Student: A lysine on one of the target's strands pairs with acidic side chains from both antibody chains. What surrounds it?

Tutor: The site joins that strand, neighbouring loops and a helix of a WYL domain-containing protein from Sphingopyxis. The structures and every shift in binding we discuss come from computation, not experiment.

Student: Here is the target: MNIIELAVEALDRAIPLCILYEGKPKTIEVHAVGLSVKDNAPVIRGFQIDGEASRPLPCWALLRVDKIEEAGFGTPTSDAPRPGYVQGDKQMSKIIREIVL

And the starting antibody Fv: VH: EVQLQQSGAELVKPGASVKISCKASGYTFTDYWMNWVKQSRGKSLEWIGYIDPEDGDTNYNQRFKGKATLTVDKSSSTAYIQLNSLTSEDSAVYYCAREKRRRSQGMDYWGQGTSVTVSS VL: DIVMTQTTSSLSASLGDRVTISCRASQDVVRVLNWYQQKPDGTVKLLLYYASRLASGVPSRFSGSGSGTDYSLTISNLEPEDIATYYCQQDFTLTTTFGGGTKLEIK

The predicted pose of the binder on its target:
């Protein structure tokens, strides 16, 4: 299953997504999947709840799909939408799927 | 009720230009991109491009750069396509179709189409 | 550009039948694929988006499936108003592209 499709399914089913991102494990709650304004490459807007991050958890991240090495479903429940999600994510040129508030 | 009302059929000579209008009603004009789609007789649909009515930004299919120019008039909620240097290959039905801004949810409402016939 | 292929250009079926219309992409379009109905008078209607999600007001006898490069539209319990040409469209890349269409006729 393609990582983009897996992320959309995690969003729709309210399940966390567990990823290996540049070699670092992350558990994220997917809020949007789309294309980056920078180069139209696929990206995921996630709220990171567990794993390795450069900032204190929990934190928002815009993650590039081409840097995800592995992905799978996490625990059965995501608590998205989280405070601070902005509908229509302006860092995406086109949104494939975003969470319903 | 959402409506996209296009201007009437055009019969024009080769080398001329034509400007087709698409008047939108029943929704917030600036919440949706306006796409234009070409259909030659007996052929498939071909995407020309879209315009973002909020800021006038455009995105064109490379095949139509230099042929088509997309504009909007926000005060009248009207989108336009101008086709230049017409040849017989430009004879087609041209549709406007709205699409929710920056969403991959398809073109949910289409105009009725405008027939352009290029003949000598 | 991604080439969208609808191998069947024309299809005949009887009222009440179930039909499936196929669409193949030249590369993975990750379910970012829409289906449209064009009536004989030229009017166009969005049926499905993201491969399987029904557009507003579309009857549930229309359904979609697929992933990767292979997609299909299924129409169950055919009705006279289903006489139309059906187009797939990939919307994953910057330049969106359409299939060649499948014309459905009722016997």
């Amino acid at each position: 299953m393609n990582i983009i499709e897996l992320a959309v399914e995690a969003l729709d089913r309210a399940i966390p997504l567990c990823i290996l991102y540049e070699g670092k494990p992350k558990t994220i709650e997917v809020h949007a999947v789309g294309l980056s304004v920078k180069d139209n490459a696929p990206v995921i807007r996630g709220f990171q709840i567990d794993g390795e991050a450069s900032r204190p958890l929990p934190c928002w991240a815009l993650l590039r799909v081409d840097k995800i090495e592995e992905a799978g479903f996490g625990t059965p429940t995501s608590d998205a939408p989280r405070p601070g999600y902005v509908q229509g994510d302006k860092q995406m040129s086109k949104i494939i799927r975003e969470i319903v508030l | 009720e959402v409506q996209l009302q296009q201007s009437g059929a055009e019969l024009v000579k080769p080398g001329a230009s034509v400007k087709i209008s698409c008047k939108a009603s029943g929704y917030t004009f600036t919440d949706y991109w306006m796409n234009w789609v070409k259909q030659s007789r007996g052929k498939s649909l071909e995407w020309i491009g879209y315009i973002d009515p909020e800021d006038g930004d455009t995105n064109y299919n490379q095949r139509f750069k230099g042929k088509a120019t997309l504009t909007v008039d926000k005060s009248s909620s009207t989108a336009y396509i101008q086709l230049n240097s017409l040849t017989s290959e430009d004879s087609a039905v041209y549709y406007c179709a709205r699409e929710k801004r920056r969403r991959s949810q398809g073109m949910d409402y289409w105009g009725q189409g405008t027939s352009v016939t290029v003949s000598s | 550009d991604i080439v969208m292929t609808q191998t069947t250009s024309s299809l005949s079926a009887s009222l009440g039948d179930r039909v499936t219309i196929s669409c193949r992409a030249s590369q993975d379009v990750v379910r970012v694929l829409n289906w449209y109905q064009q009536k004989p008078d030229g009017t166009v209607k969005l049926l499905l988006y993201y491969a399987s999600r029904l557009a507003s007001g579309v009857p549930s006898r229309f359904s979609g499936s697929g992933s990767g490069t292979d997609y299909s539209l299924t129409i169950s319990n055919l009705e006279p108003e289903d006489i139309a040409t059906y187009y797939c469209q990939q919307d994953f890349t910057l330049t969106t592209t359409f299939g060649g269409g499948t014309k459905l006729e009722i016997k």

How do they meet?

Tutor: Numbering sequentially along each chain, the lysine is target Lys94, with salt bridges to heavy Glu99 and light Asp91. Heavy CDR-H3 hydrogen-bonds to the backbone of target Ile95, while light-chain loops cover target Ile4, Val8 and Ile96. Each mutant is built on and compared with the baseline, the best design so far.

Student: What does heavy R102Y + R103V + S104K with light D91S do?

Tutor: It is expected to hurt badly, and no reliable pose emerges. It gives up the salt bridges from heavy Arg103 to target Glu98 and from light Asp91 to target Lys94, and changes heavy Arg102, which bonds to the target's loop backbone. Any of these could matter.

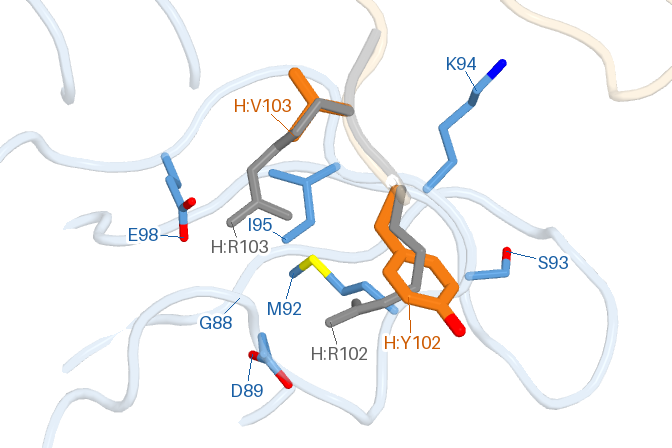
Heavy R102Y + R103V laid onto the baseline pose near target Asp89, Ile95 and Glu98, with old side chains gray, new ones orange and target residues blue. Throughout, dashed lines are the polar contacts of just the one model drawn; only those that persist from model to model count as bonds in the text.

Student: And heavy R102Y with light R53Q?

Tutor: That is inferior by the score. Heavy Tyr102 rests against target Gly88 and Ile95, but loses arginine's hydrogen bonds to the backbone of Gly88, Asp89 and Met92. Light Gln53 also drops the salt bridge to target Asp12. A rigid ring may serve those backbone groups poorly, though neither substitution is isolated.

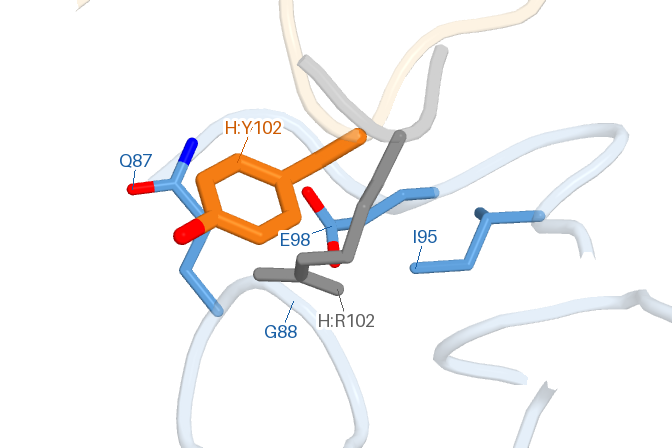
Heavy R102Y beside target Gly88 and Ile95, with the old binder laid onto the new pose.

Student: How about heavy E99R + R103F + S104Y with light F92L?

Tutor: The complex is predicted to be greatly destabilized, with no dependable placement. Heavy Glu99's negative charge turns positive near target Lys94, and target Glu98 loses its partner. Light Phe92, which lies against target Ile4, Pro42 and Ile96, also shrinks. Repulsion and lost packing are both plausible.

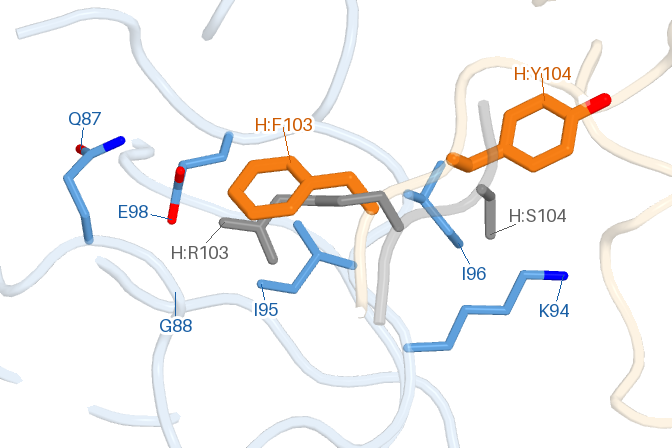
Heavy S104Y + R103F near target Lys94, Ile95 and Glu98.

Student: What of light Y50I + R53K?

Tutor: Far inferior by the score, and the pose is uncertain. Light Tyr50 covers target Val8 and Ile96 from CDR-L2, and isoleucine may lack its reach. Lysine keeps the charge that light Arg53 offers target Asp12, so I suspect the missing ring more.

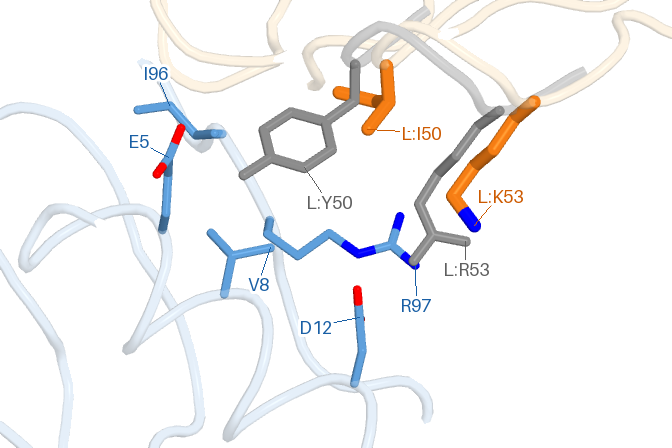
Light Y50I + R53K near target Val8, Asp12 and Ile96.

Student: Suppose we take heavy R102Q + R103H.

Tutor: This is expected to help, and it becomes the baseline. Heavy Gln102 keeps hydrogen bonds to the backbone of target Asp89, Met92 and Ile95, and lies against Gly88 and Ile95. Heavy His103 replaces the salt bridge to target Glu98 with a hydrogen bond. Light Asp91 and Thr93 gain backbone hydrogen bonds with target Lys94, and light Leu94 settles against it, although light Tyr50 leaves target Ile96. Hydrogen bonding seems to suffice here without arginine's charge.

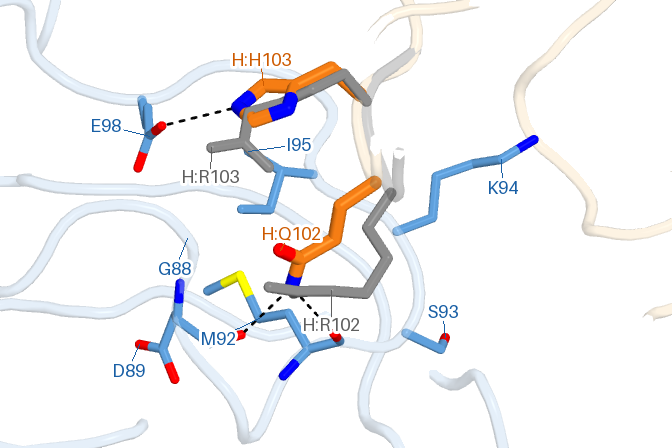
Heavy R102Q + R103H beside target Asp89, Met92, Ile95 and Glu98.

Student: How does light Y50R + F92M fare?

Tutor: It is predicted to destabilize the complex severely, leaving no trustworthy pose. The light-chain rings it removes cover target Val8 and the patch of Ile4, Pro42 and Ile96. Flexible side chains, one of them charged, probably fit those hydrophobic surfaces less well.

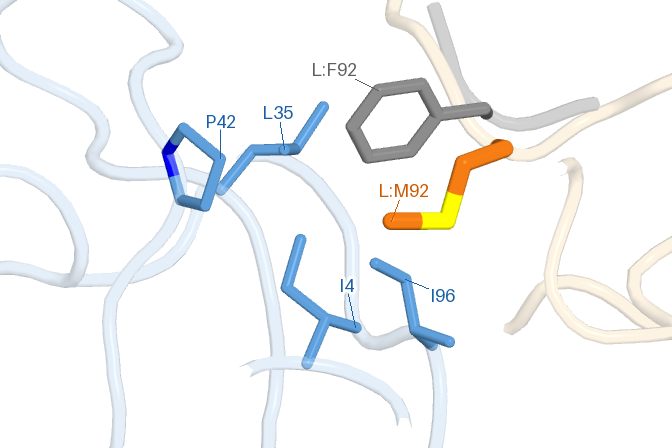
Light F92M near target Ile4, Pro42 and Ile96.

Student: And heavy H103V + S104R with light R31H + Y50W?

Tutor: Expect it to hurt greatly; the antibody cannot be placed reliably. Valine's side chain cannot hydrogen-bond to target Glu98, and heavy Arg104 would add bulk and positive charge by target Lys94. The light-chain contacts with target Glu5 and Val8 change residues too, so the cause stays open.

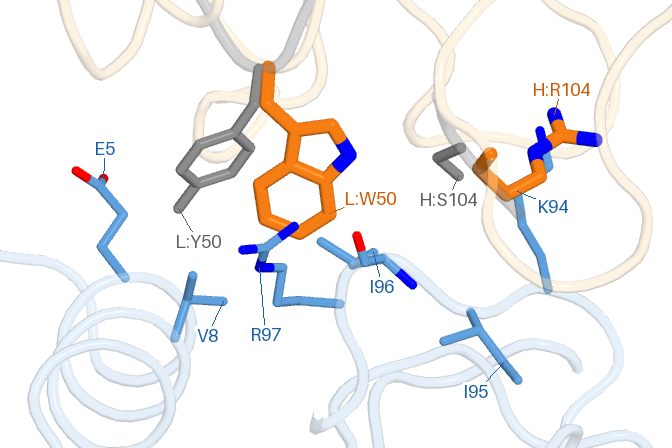
Heavy S104R and light Y50W laid onto the baseline pose near target Val8, Lys94 and Ile95.

Student: What about light V30T + Y50L + F92Y + L94F?

Tutor: By the score it is much inferior, with no convincing pose. Hydroxyls arrive at light Val30 and Phe92, both of which touch target Ile4. Light Tyr50 loses its ring, and light Leu94 grows beside target Asn40 and Lys94. The hydrophobic fit may suffer in several places.

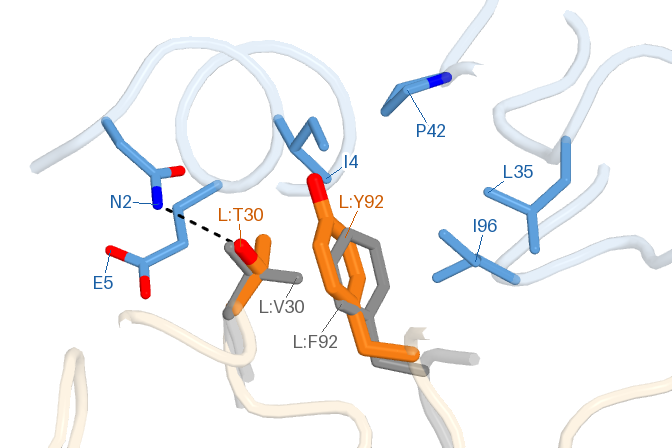
Light F92Y + V30T near target Asn2, Ile4 and Ile96.

Student: What happens with heavy D55N and light R53T?

Tutor: They are predicted to stabilize the complex, and both enter the baseline. Heavy position 55, in CDR-H2, has no lasting target contact before or after. Light Arg53 pairs with target Asp12 but also sits against the positive Arg97, and threonine engages neither. Relieving that repulsion might outweigh the lost salt bridge. The earlier R53Q mutant also removes the charge, but R102Y may mask any benefit there.

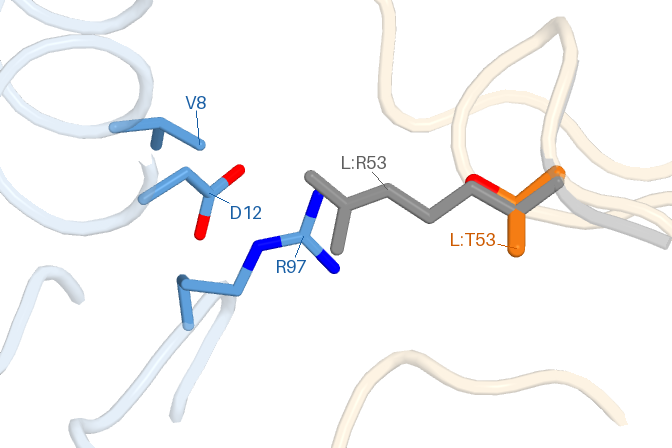
Light R53T near target Val8, Asp12 and Arg97.

Student: And light V30T + F92R?

Tutor: The score rates it inferior. Light Thr30 keeps valine's contacts with target Asn2 and Ile4, but light Arg92 abandons target Ile4 and Ile96 for Pro42. Target Lys94 gains contacts with heavy Trp33 and Glu99 while losing its backbone hydrogen bonds with light Asp91 and Thr93 and its packing with light Leu94. A charge on the hydrophobic patch is the likelier culprit.

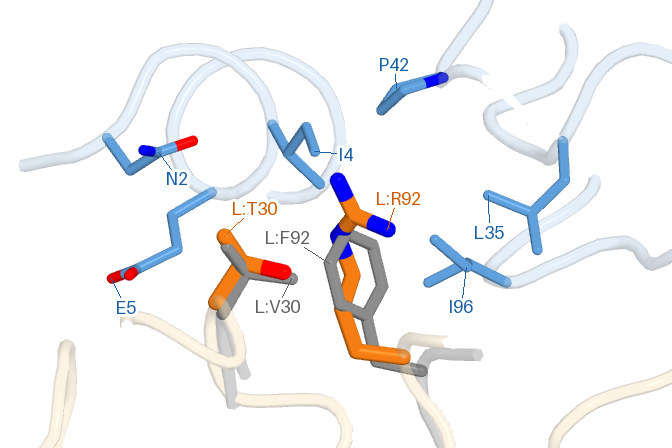
Light F92R + V30T near target Ile4, Pro42 and Ile96.

Student: Consider heavy S104A with light D28Y + Y49T + F92Y.

Tutor: That is expected to hurt a great deal. Heavy Ala104 keeps the backbone bond to target Ile95, and light Tyr92 still covers target Ile4 and Ile96. Light Tyr28 only leans on target Asn2, where aspartate makes a hydrogen bond. Light position 49, in the framework, stays out of steady contact. These modest differences do not explain so large a drop.

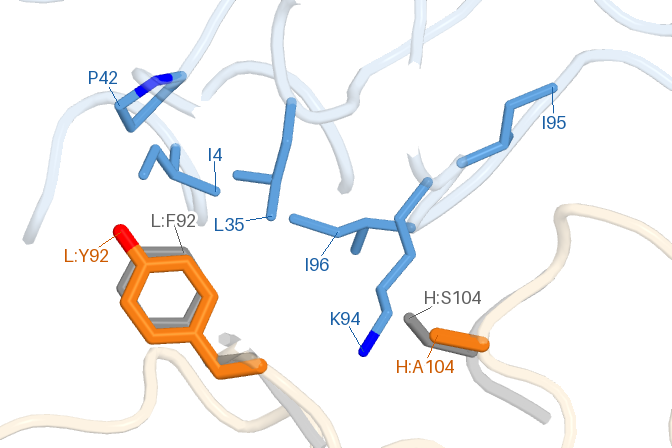
Light F92Y and heavy S104A near target Ile4, Ile95 and Ile96.

Student: How does heavy E99Q + H103Q + Q105L with light T95D compare?

Tutor: It is superior by the score, so all four substitutions carry forward. Heavy Gln103, like histidine, rests on target Ile95 and hydrogen-bonds to Glu98. Heavy Glu99 has no steady salt bridge by this stage, and glutamine just grazes target Lys94. Heavy position 105 and light position 95 make no persistent target contact either way. The contacts leave the gain unexplained.

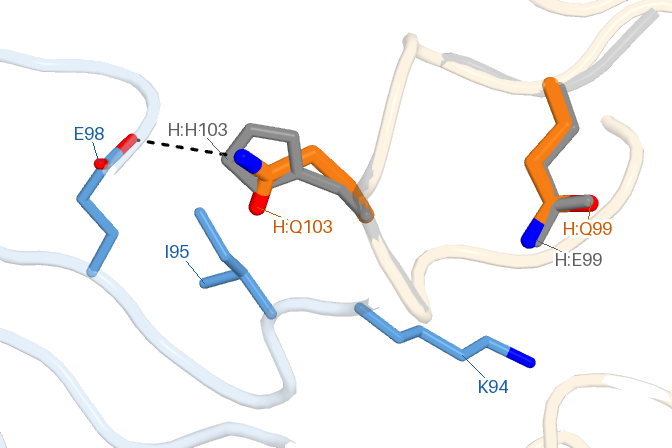
Heavy H103Q + E99Q beside target Lys94, Ile95 and Glu98.

Student: What does light D91G + L94K give?

Tutor: A large predicted destabilization, without a credible pose. Light Asp91 holds target Lys94 by a salt bridge and a backbone hydrogen bond, while light Leu94 nestles against target Asn40, Ser93 and Lys94. Removing the acid and adding a positive neighbour probably makes this spot hostile to the target's lysine.

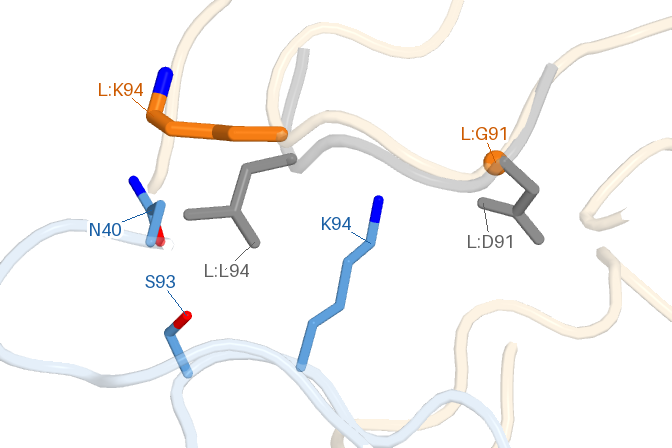
Light L94K + D91G near target Asn40, Ser93 and Lys94.

Student: And heavy S104M with light D91N + F92E + L94A?

Tutor: It is far inferior by the score, and its placement is unresolved. The light chain loses its charged partner for target Lys94, trims the leucine beside it and offers an acid to target Ile4 and Ile96. Heavy position 104 also grows beside the strand. Each is a possible cause.

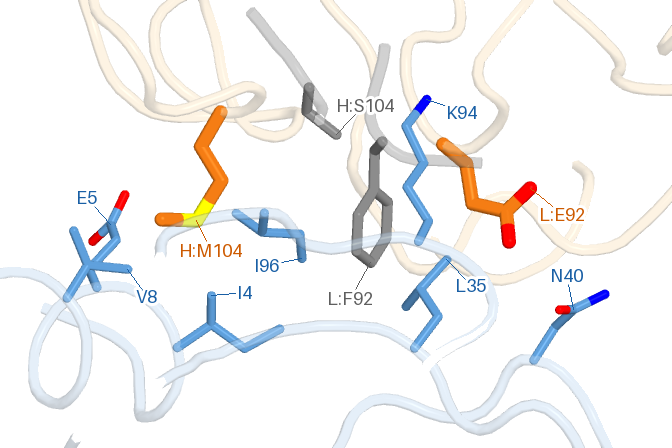
Light F92E and heavy S104M near target Ile4, Lys94 and Ile96.

Student: What about heavy S104T with light D28T?

Tutor: The pair is expected to hurt. Heavy Thr104 adds hydrogen bonds to the backbone of target Ile95 and Ile96 and touches Lys94. However, light Leu94 leaves target Ser93 and Lys94, and light Thr28 merely brushes target Asn2 instead of bonding to it. Those losses may outweigh the gains.

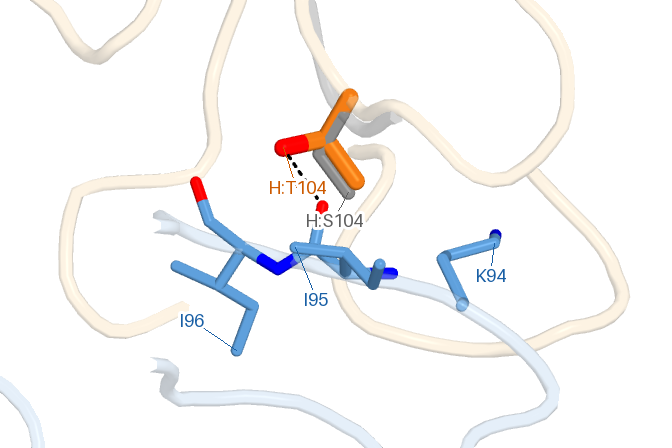
Heavy S104T beside target Lys94, Ile95 and Ile96.

Student: And heavy S104P with light D91N?

Tutor: The prediction is a strongly destabilized complex with no settled pose. Proline lacks a backbone NH and could disrupt heavy Ser104's pairing with target Ile95. Asparagine resembles light Asp91 in shape but cannot form its salt bridge to target Lys94.

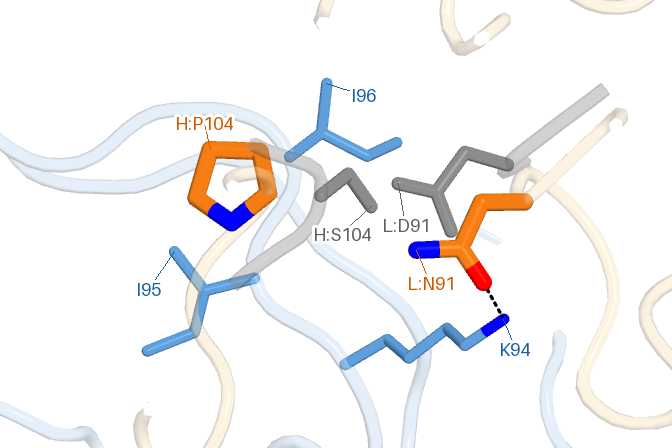
Heavy S104P and light D91N near target Lys94 and Ile95.

Student: How does light V30K + L94Y do?

Tutor: It comes out much inferior by the score. Light Lys30 keeps target Ile4 but loses Asn2, and light Asp28's hydrogen bond to Asn2 goes too. Light Tyr94 touches target Asn40 but no longer Ser93 or Lys94. Both positions may favor compact side chains.

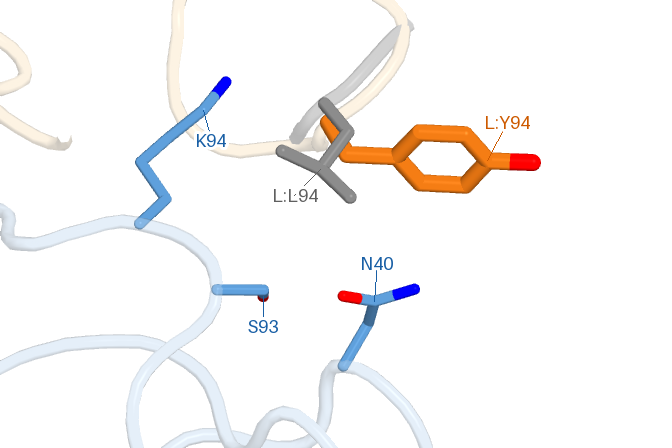
Light L94Y beside target Asn40, Ser93 and Lys94.

Student: Which design is best overall?

Tutor: The one carrying heavy D55N + E99Q + R102Q + R103Q + Q105L and light R53T + T95D. It is far superior to the start by the score, and its interface is predicted with confidence.

Its sequence is: VH: EVQLQQSGAELVKPGASVKISCKASGYTFTDYWMNWVKQSRGKSLEWIGYIDPENGDTNYNQRFKGKATLTVDKSSSTAYIQLNSLTSEDSAVYYCARQKRQQSLGMDYWGQGTSVTVSS VL: DIVMTQTTSSLSASLGDRVTISCRASQDVVRVLNWYQQKPDGTVKLLLYYASTLASGVPSRFSGSGSGTDYSLTISNLEPEDIATYYCQQDFTLDTTFGGGTKLEIK

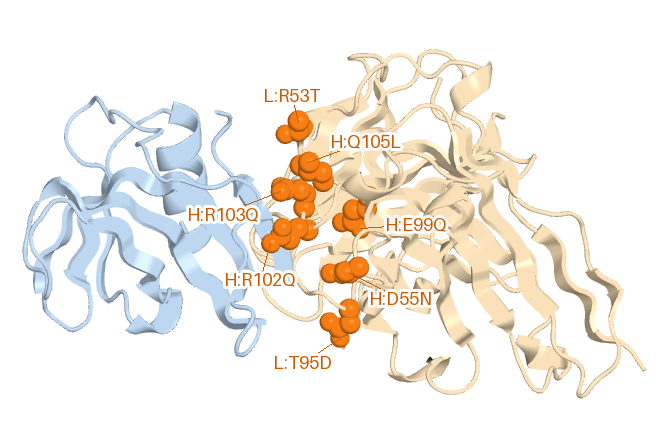
The final complex, with the target pale blue, the binder pale orange and side chains that differ from the start as orange spheres.

Student: So what does this target want?

Tutor: The predictions favor surrounding target Lys94 with an aspartate at light 91, backbone bonding from light Thr93 and a leucine at light 94. Along target Ile95, they favor a small serine at heavy 104 and glutamines at heavy 102 and 103, which reach the target's loop backbone and Glu98. Target Ile4, Val8 and Ile96 suit hydrophobic cover from light Val30, Tyr50, Phe92 and Val32, with light Asp28 bonding to target Asn2.

They disfavor charge on that hydrophobic patch, bulk or proline at heavy 104, loss of light Asp91 and perhaps a positive residue beside target Arg97. Since every mutant combines substitutions, each single-position preference remains an inference.